A surface that mixes positive charges with exposed nonpolar side chains poses a double problem: a partner must cover the greasy parts while replacing the water it strips from the polar ones. The target here, a MutT/NUDIX family NTP pyrophosphohydrolase from Rhizobium, presents such a surface to a 64-residue minibinder.

Target sequence: MLEHTPEFQSVLRHRLPDIPQAGAVCLRRTGQDVEILLVGSKRNGRWGLPKGHIEGSETTYAAAEREAFEEAGIRGKVSVRPFGDFTYFKGADMQRYKVTSHILHVTSVADTFPEYKTRETRWFLINDAAIEAGQPGLRALLKRLLLEASTSGNLSRAMTDFEVAPIWYDP

Starting binder: MKFDFKGDPEEMEDQFHEFISYLRKNNPEMYKKFSKYVKDTIGDDEDELSIEELLEALEEFLSQ

A model of the two together, with the target as the first chain:
């Protein structure tokens, strides 16, 4: 079995660890629709989550909450448990990052915030966000959200469940 | 040396990450040249890059 030779195993095991980040899947209800906020990347406009490094001893949900406000002016109730994660490459050094992703139920949007006008922000219908997100891992994560909303009922009902408690945790 | 990236995009991301990790450790001069190529063509230090862009860049880089 060639895949199990020491030399082959050595080549496959050179992978460096991913750099951890946290991000927020910011959801709002607009009538019967659910929308997700995405932010554009600086150079190529690639749509992604508000996200960033985990600072000090903060949890990933605290970092996700902070980044949602800093990058998009979003305030809301953030899920304590991650919904999932995705990876992406950044910069010419091609370092890979892993984004622990938390659902955030939006309660308000500020008129100004730390990164105001440094990146485009845009609300997408959930189905459109799952198509337009620039990173394949993020597309897969959003497709899973869409699927889970469909299997638990209609998408509007799933978003209502997010609003009933510290979200996700409505027993 | 040929690296054939196959599967869905997430599988190709894993393979590409392994390739770059290997290159950084075992052929740092090629890594530096490819890194410069990426910076000059598809993204600087602040840009998020997709696996599709990176694989296209790698193919172009190796064909030179």
């Amino acid at each position: 079995m060639l895949e199990h030779t020491p030399e082959f195993q050595s080549v496959l095991r050179h992978r460096l660890p991913d750099i951890p980040q946290a991000g927020a899947v910011c959801l709002r209800r607009t009538g019967q629709d659910v929308e997700i906020l995405l932010v554009g990347s600086k150079r190529n406009g690639r749509w992604g989550l508000p996200k960033g490094h985990i600072e000090g001893s903060e949890t990933t949900y605290a970092a996700a909450e902070r980044e949602a406000f800093e990058e998009a002016g979003i305030r809301g109730k953030v899920s304590v448990r991650p919904f999932g994660d995705f990876t992406y490459f950044k910069g010419a050094d091609m370092q890979r990052y892993k984004v622990t992703s938390h659902i955030l139920h939006v309660t308000s949007v500020a008129d100004t915030f730390p990164e105001y006008k440094t990146r485009e922000t845009r609300w997408f219908l959930i189905n459109d966000a799952a198509i337009e997100a620039g990173q394949p891992g993020l597309r897969a994560l959003l497709k899973r959200l869409l699927l889970e909303a469909s299997t638990s009922g209609n998408l509007s009902r799933a978003m209502t469940d997010f609003e009933v408690a510290p979200i996700w945790y409505d027993p | 040396m040929k690296f054939d990236f196959k599967g869905d995009p997430e599988e190709m991301e894993d393979q590409f990450h392994e390739f770059i990790s290997y290159l950084r450790k075992n052929n740092p001069e090629m890594y530096k040249k490819f890194s410069k190529y990426v910076k000059d063509t598809i993204g600087d230090d602040e840009d998020e890059l997709s696996i599709e862009e990176l694989l296209e860049a790698l193919e172009e880089f190796l064909s030179q």

All structures and effects on binding are a prediction model's presumably reasonable estimates, and none is measured.

Initially, the binder's three helices gather around target F89 and M94, while the loop before helix 3 runs along the backbone of target F89 and G91. Each mutant is made from the incumbent, the best design so far, and compared with it. Edits always name binder residues.

## Mutant 1: D14E

Binder D14, in helix 1, forms salt bridges with target R15 and R96. Lengthening it is predicted to be tolerated, without gain, and the incumbent stays. Glutamate keeps both bridges, suggesting that the flexible arginines accommodate either reach.

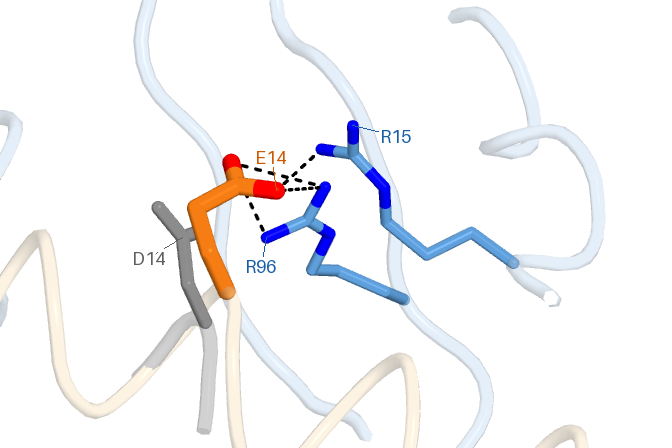
D14E beside target R15 and R96, with the old side chain gray, the new one orange and target residues blue. Here and below, any dashes link polar atoms that lie close in one sampled model; some don't hold up in repeat predictions, and the text doesn't count them.

## Mutant 2: E10P+E18D+Y22E+E52Y

In helix 1, binder E10 touches target G137, E18 meets target L12 and R15, and Y22 lies against target V11 and H14. In helix 3, E52 pairs with target R139. The ranking is essentially unchanged. Binder D18 bridges to target R15, while P10 and E22 disengage and Y52 only grazes the surface, so the lost contacts appear peripheral.

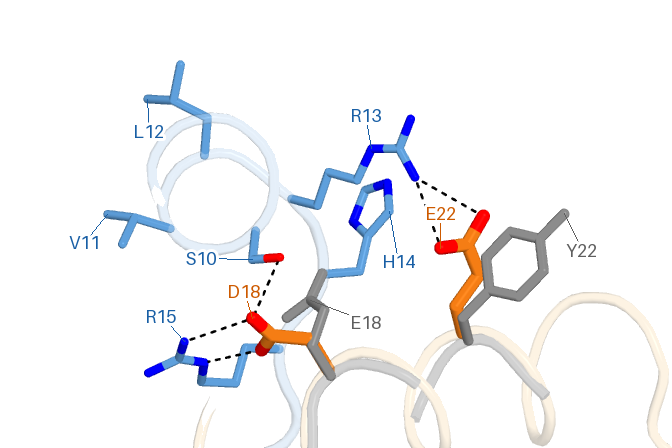
E18D and Y22E beside target residues S10 through R15.

## Mutant 3: E18D+S35D+E53G+L54P

Binder E18 touches target L12 and R15, and S35 hydrogen-bonds to the backbone of target A92. In helix 3, E53 pairs with target R46, and L54 covers target F89 and M94. The predicted loss is large, and no reliable binding arrangement emerges. Adjacent glycine and proline plausibly disrupt helix 3, though neither is tested alone.

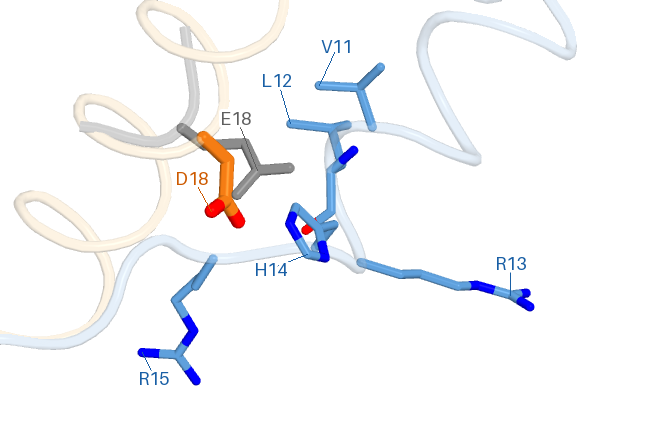
E18D with target residues V11 through R15.

## Mutant 4: E18I+E46Q+E48D+L54M

Binder E18 and L54 change again, alongside two loop residues: E46, which skims target K90, and E48, which pairs with target K51 and rests on target Y88. This mutant ranks far worse. Binder D48 keeps the salt bridge, but the loop loses backbone hydrogen bonds to target G91 and Q135, and M54 lacks leucine's contact with target F89. Preserving charge may not suffice when the surrounding fit changes.

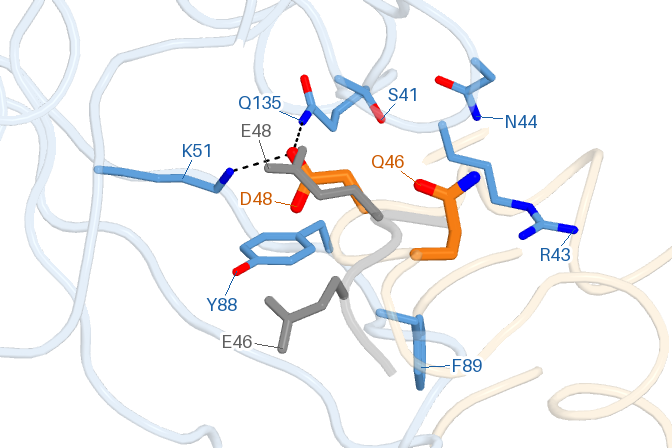
E48D and E46Q near target R43, K51, Y88 and Q135.

## Mutant 5: E13D

Binder E13, in helix 1, hydrogen-bonds to target T87 and leans on target F89. The shorter acid ranks level with the incumbent. It retains both contacts and adds a salt bridge to target R96, a reminder that an extra ion pair need not improve a design.

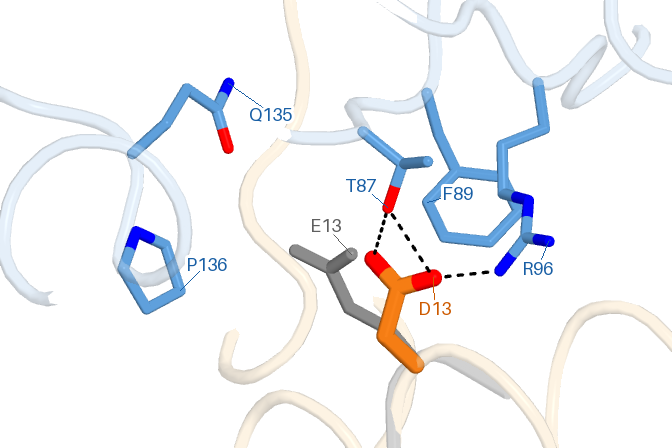
E13D beside target T87, F89 and R96.

## Mutant 6: S50T

Binder S50, in the loop, only brushes target R46, G134 and Q135. The edit brings a predicted gain, and this mutant becomes the incumbent. T50 settles against target R46 and P136, although binder E52 loses its bridge to target R139. Threonine's extra methyl group probably fills a small gap, and its branching may steady the loop.

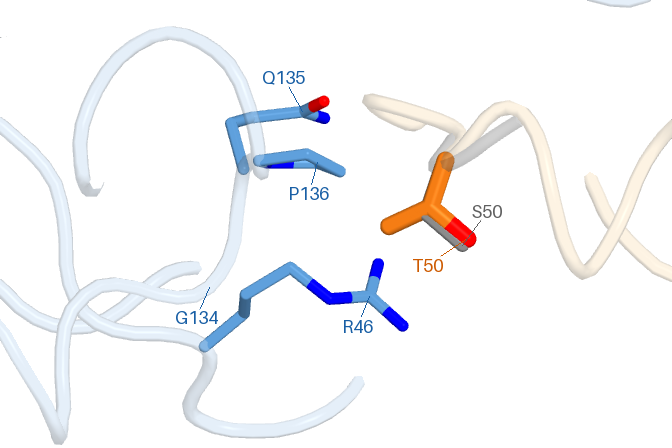
S50T among target R46, G134, Q135 and P136.

## Mutant 7: Y31F

Binder Y31, in helix 2, lies against target D93 and M94 and hydrogen-bonds to the D93 backbone. Removing its hydroxyl leaves the ranking about the same. Phenylalanine preserves the packing, so the hydrogen bond seems dispensable, perhaps because water can replace it.

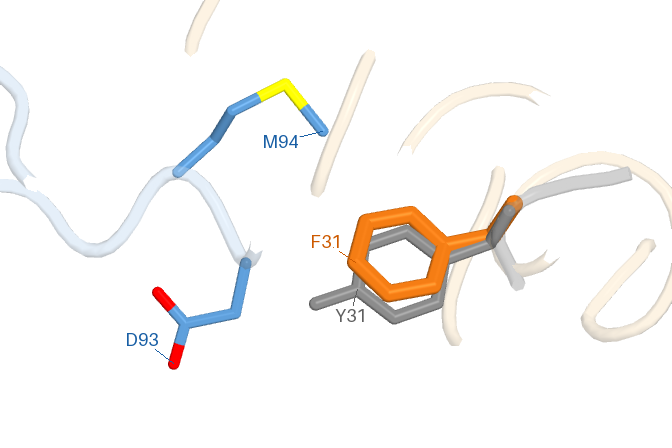
Y31F beside target D93 and M94.

## Mutant 8: E13Y

An aromatic ring replaces binder E13 where it meets target T87 and F89. The edit is predicted to be severely damaging. The binder shifts, with Y13 against target R15, F89 and R96, while binder P9 leaves target P136 and binder F16 leaves target F89. The ring apparently needs more room than this position offers.

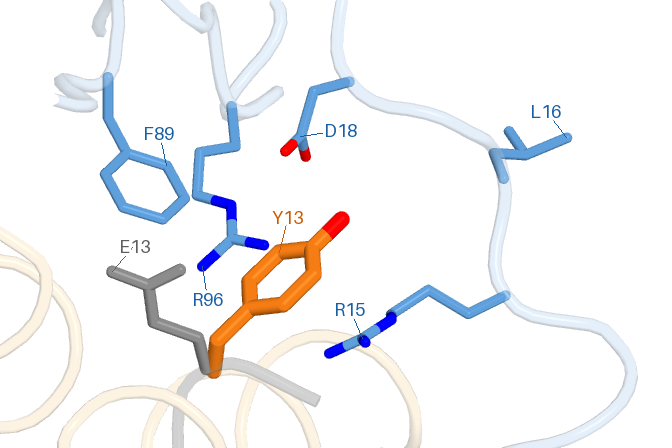
E13Y near target R15, F89 and R96, with the old binder superimposed on the new pose.

## Mutant 9: R24K+F34L+E48I+L54V

Binder R24 touches target L16, F34 and L54 flank target M94, and E48 pairs with target K51. The mutant ranks much lower. The binder moves, I48 cannot form the salt bridge, and the loop's backbone bonds to target F89 and G91 vanish. The smaller L34 and V54 also largely withdraw from target M94. Either the disturbed loop or the thinner packing could be responsible.

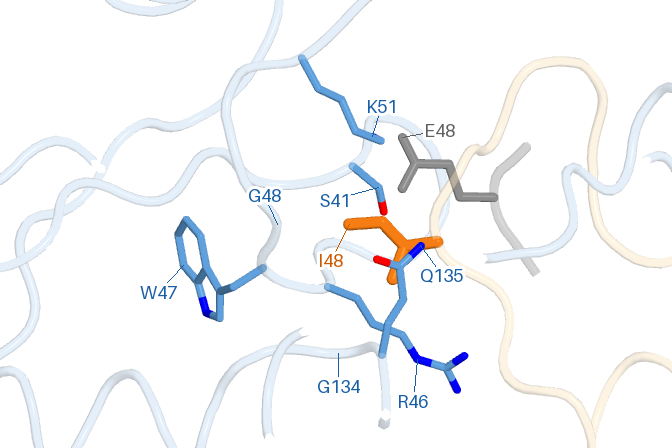
E48I among target S41, R46, K51 and Q135.

## Mutant 10: R24Q+D47A+E48K+E53Y

Binder R24 rests on target L16, while D47, E48 and E53 pair with target R43, K51 and R46, respectively. A large predicted loss follows. Those salt bridges disappear, as do the backbone bonds from binder L49 to target F89 and Q135. Removing acids and adding a lysine probably conflicts with this positively charged patch.

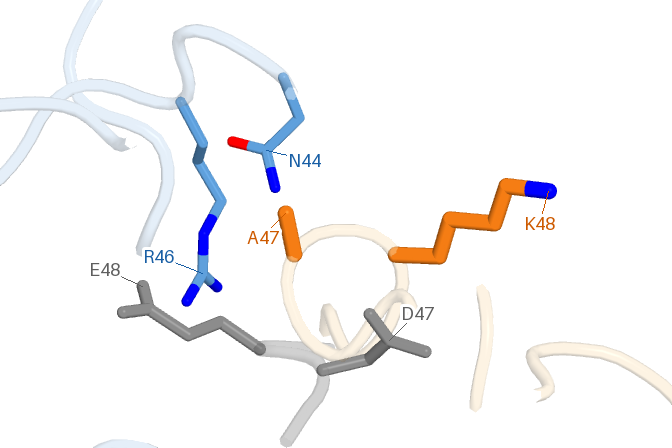
D47A and E48K near target N44 and R46, with the old binder superimposed on the new pose.

## Mutant 11: F3Q

Binder F3, near the amino terminus, has no lasting contact with the target. Its replacement is predicted to be tolerated. Glutamine is equally detached, and although binder D47 loses its salt bridge to target R43, that pair appears to matter little.

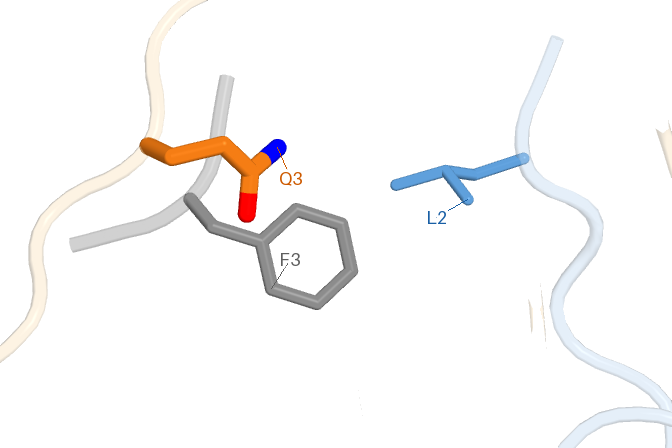
F3Q with target L2.

## Mutant 12: E13H+R24F+E52S+L54F

Binder E13 and L54 both touch target F89, R24 meets target L16, and E52 skirts target P136 and R139. The combination ranks far below the incumbent. The binder cannot be placed with confidence, so contacts offer no explanation. Crowding of target F89 by new rings at binder positions 13 and 54 is one possibility.

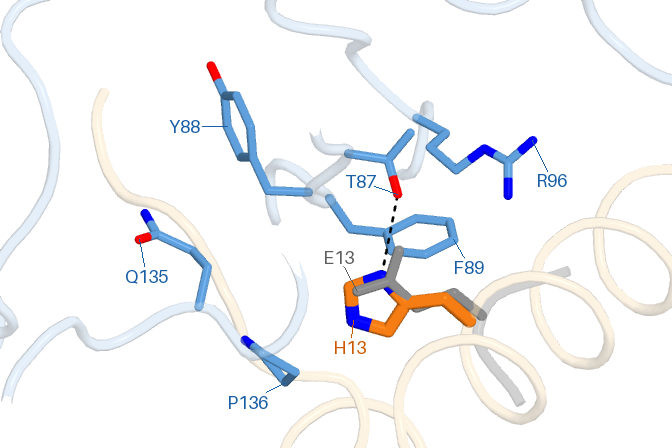
E13H near target T87, F89 and R96.

## Mutant 13: D14N+K25Y+D47T+L49F

In helix 1, binder D14 pairs with target R96 and K25 grazes target V11. In the loop, D47 pairs with target R43, and the backbones of D47 and L49 bond to target G91 and F89, respectively. The set is predicted to be advantageous and joins S50T in the new incumbent.

The backbone bonds survive, binder F49 adds packing against target G91, and N14 hydrogen-bonds to target R96, while Y25 makes no stable contact. Binder D44 and E46 now reach target R43, and D45 bonds to the backbone of target A92. A better-seated loop is the likely reason, but no single edit can take the credit.

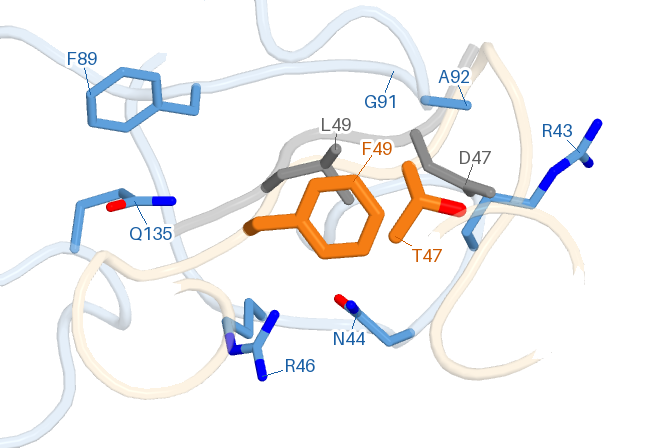
D47T and L49F near target R43, F89, G91 and Q135.

## Mutant 14: F34T+K39Y+E53F+L54M

In helix 2, binder F34 and K39 touch target M94 and A92, respectively. Binder E53 pairs with target R46, and L54 covers target F89 and M94. This mutant ranks worse. T34 and Y39 keep their partners, but F53 forfeits the salt bridge and M54 disengages, which suggests that the cost lies in helix 3.

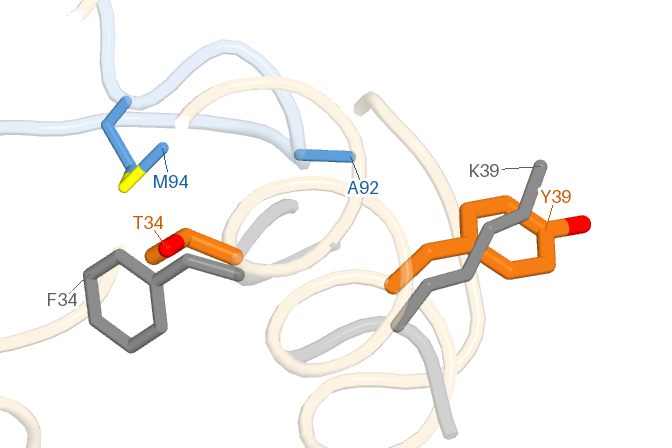
F34T and K39Y beside target A92 and M94.

## Mutant 15: E13S

Binder E13, against target T87 and F89, becomes a small polar residue. Neither gain nor loss is predicted. Serine trades those contacts for a hydrogen bond to target R96, implying that neither glutamate's length nor its charge is required.

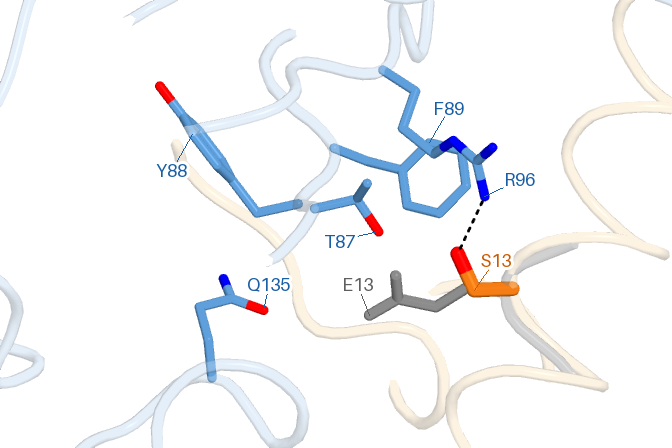
E13S beside target T87, F89 and R96.

## Mutant 16: E13F+E46Q+E48D+I51N

Binder E13 meets target T87 and F89, E46 and E48 pair with target K90 and K51, and I51 lightly touches target F89 and P136. The predicted damage is severe, leaving no dependable model of the complex. F13 may crowd the site as tyrosine seems to, and a polar N51 may destabilize helix 3, but the causes cannot be separated.

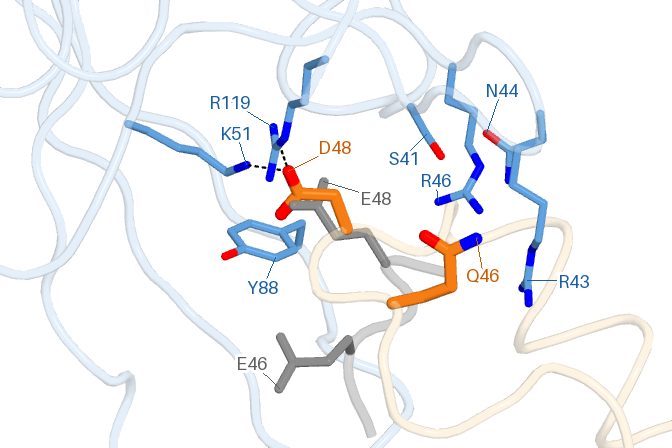
E48D and E46Q near target R43, R46, K51 and Y88.

## Mutant 17: E13A

Alanine removes the carboxylate through which binder E13 bonds to target T87. The ranking holds steady. A13 still touches target F89, supporting the inference that a small side chain suffices here.

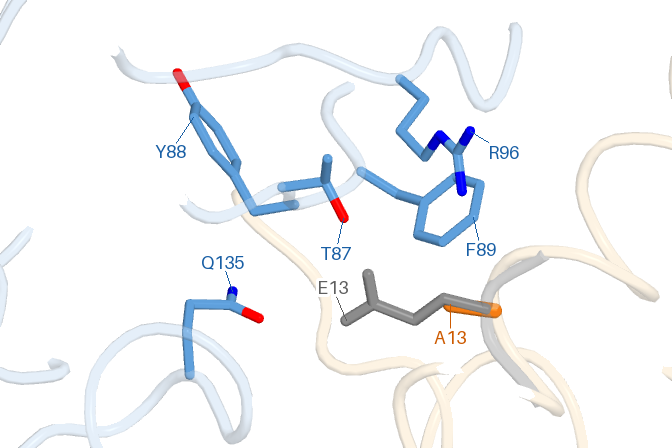
E13A beside target T87, F89 and R96.

## Mutant 18: Y31L+D44E+E48Q+T50I

Binder Y31 contacts target D93 and M94, D44 and E48 pair with target R43 and K51, and T50 rests on target R46 and P136. The result is a large predicted loss. L31 scarcely reaches target M94, E44 detaches, Q48 holds target K51 by a hydrogen bond instead of an ion pair, and I50 leaves target P136. Several weakened contacts probably add up.

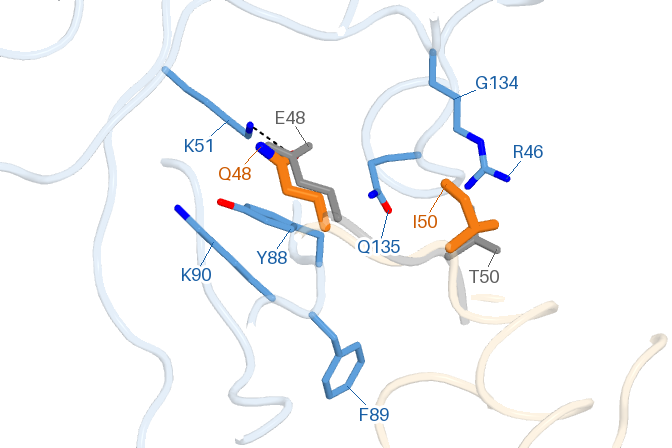
E48Q and T50I among target R46, K51, Y88 and Q135.

## Mutant 19: E46S

Binder E46 lies against target R43 and pairs with target K90. Serine is predicted to be tolerated but does not displace the incumbent. It keeps the contact with target R43 and gives up the salt bridge, which seems to contribute little.

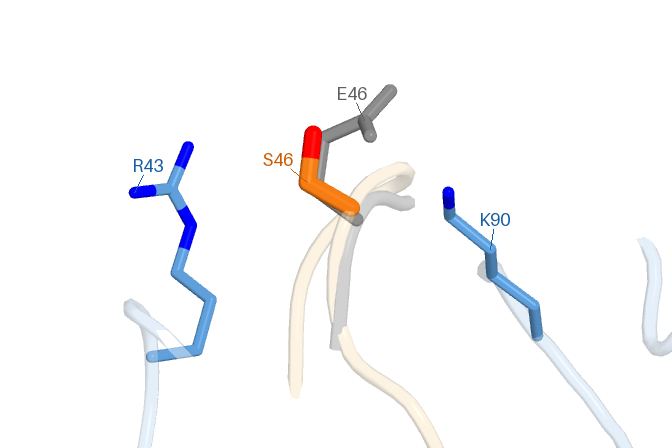
E46S beside target R43 and K90.

## The resulting design

The best design is mutant 13, which carries D14N+K25Y+D47T+L49F+S50T. It ranks far better than the start, and its interface is predicted with confidence.

Final binder: MKFDFKGDPEEMENQFHEFISYLRYNNPEMYKKFSKYVKDTIGDDETEFTIEELLEALEEFLSQ

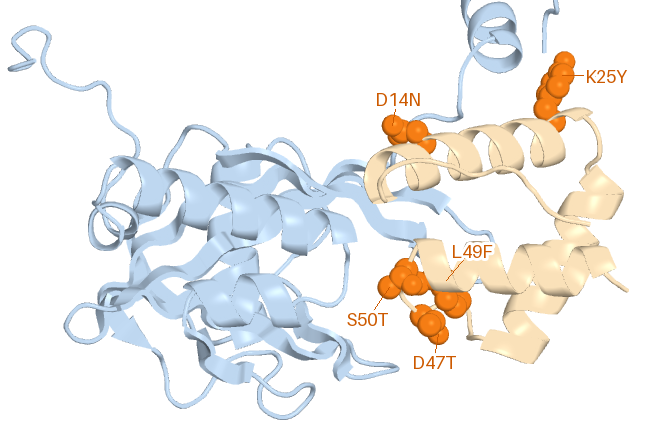
The final complex, with the target pale blue, the binder pale orange and side chains that differ from the start as orange spheres.

## What this target wants

The predictions favor a nonpolar enclosure for target F89 and M94, supplied by binder F16, H17, I20, Y31, F34 and L54. Position 31 accepts either tyrosine or phenylalanine. Leucine is the safest choice at 54, since every replacement ranks lower, though always alongside other edits.

They also favor a binder loop whose backbone at 47 and 49 pairs with target G91 and F89. Threonine at 50 is the only improvement shown in isolation, while T47 and F49 are supported as part of a group. Glutamates at binder 48 and 53, facing target K51 and R46, appear worth keeping, again on evidence from combined edits. The charges at binder 13, 46 and 47 seem expendable.

The changes to avoid are aromatic bulk at binder position 13, where alanine, serine and either acid fit, helix-breaking residues in helix 3, and combinations that strip the acids facing the basic patch or pull the loop away from the target's backbone.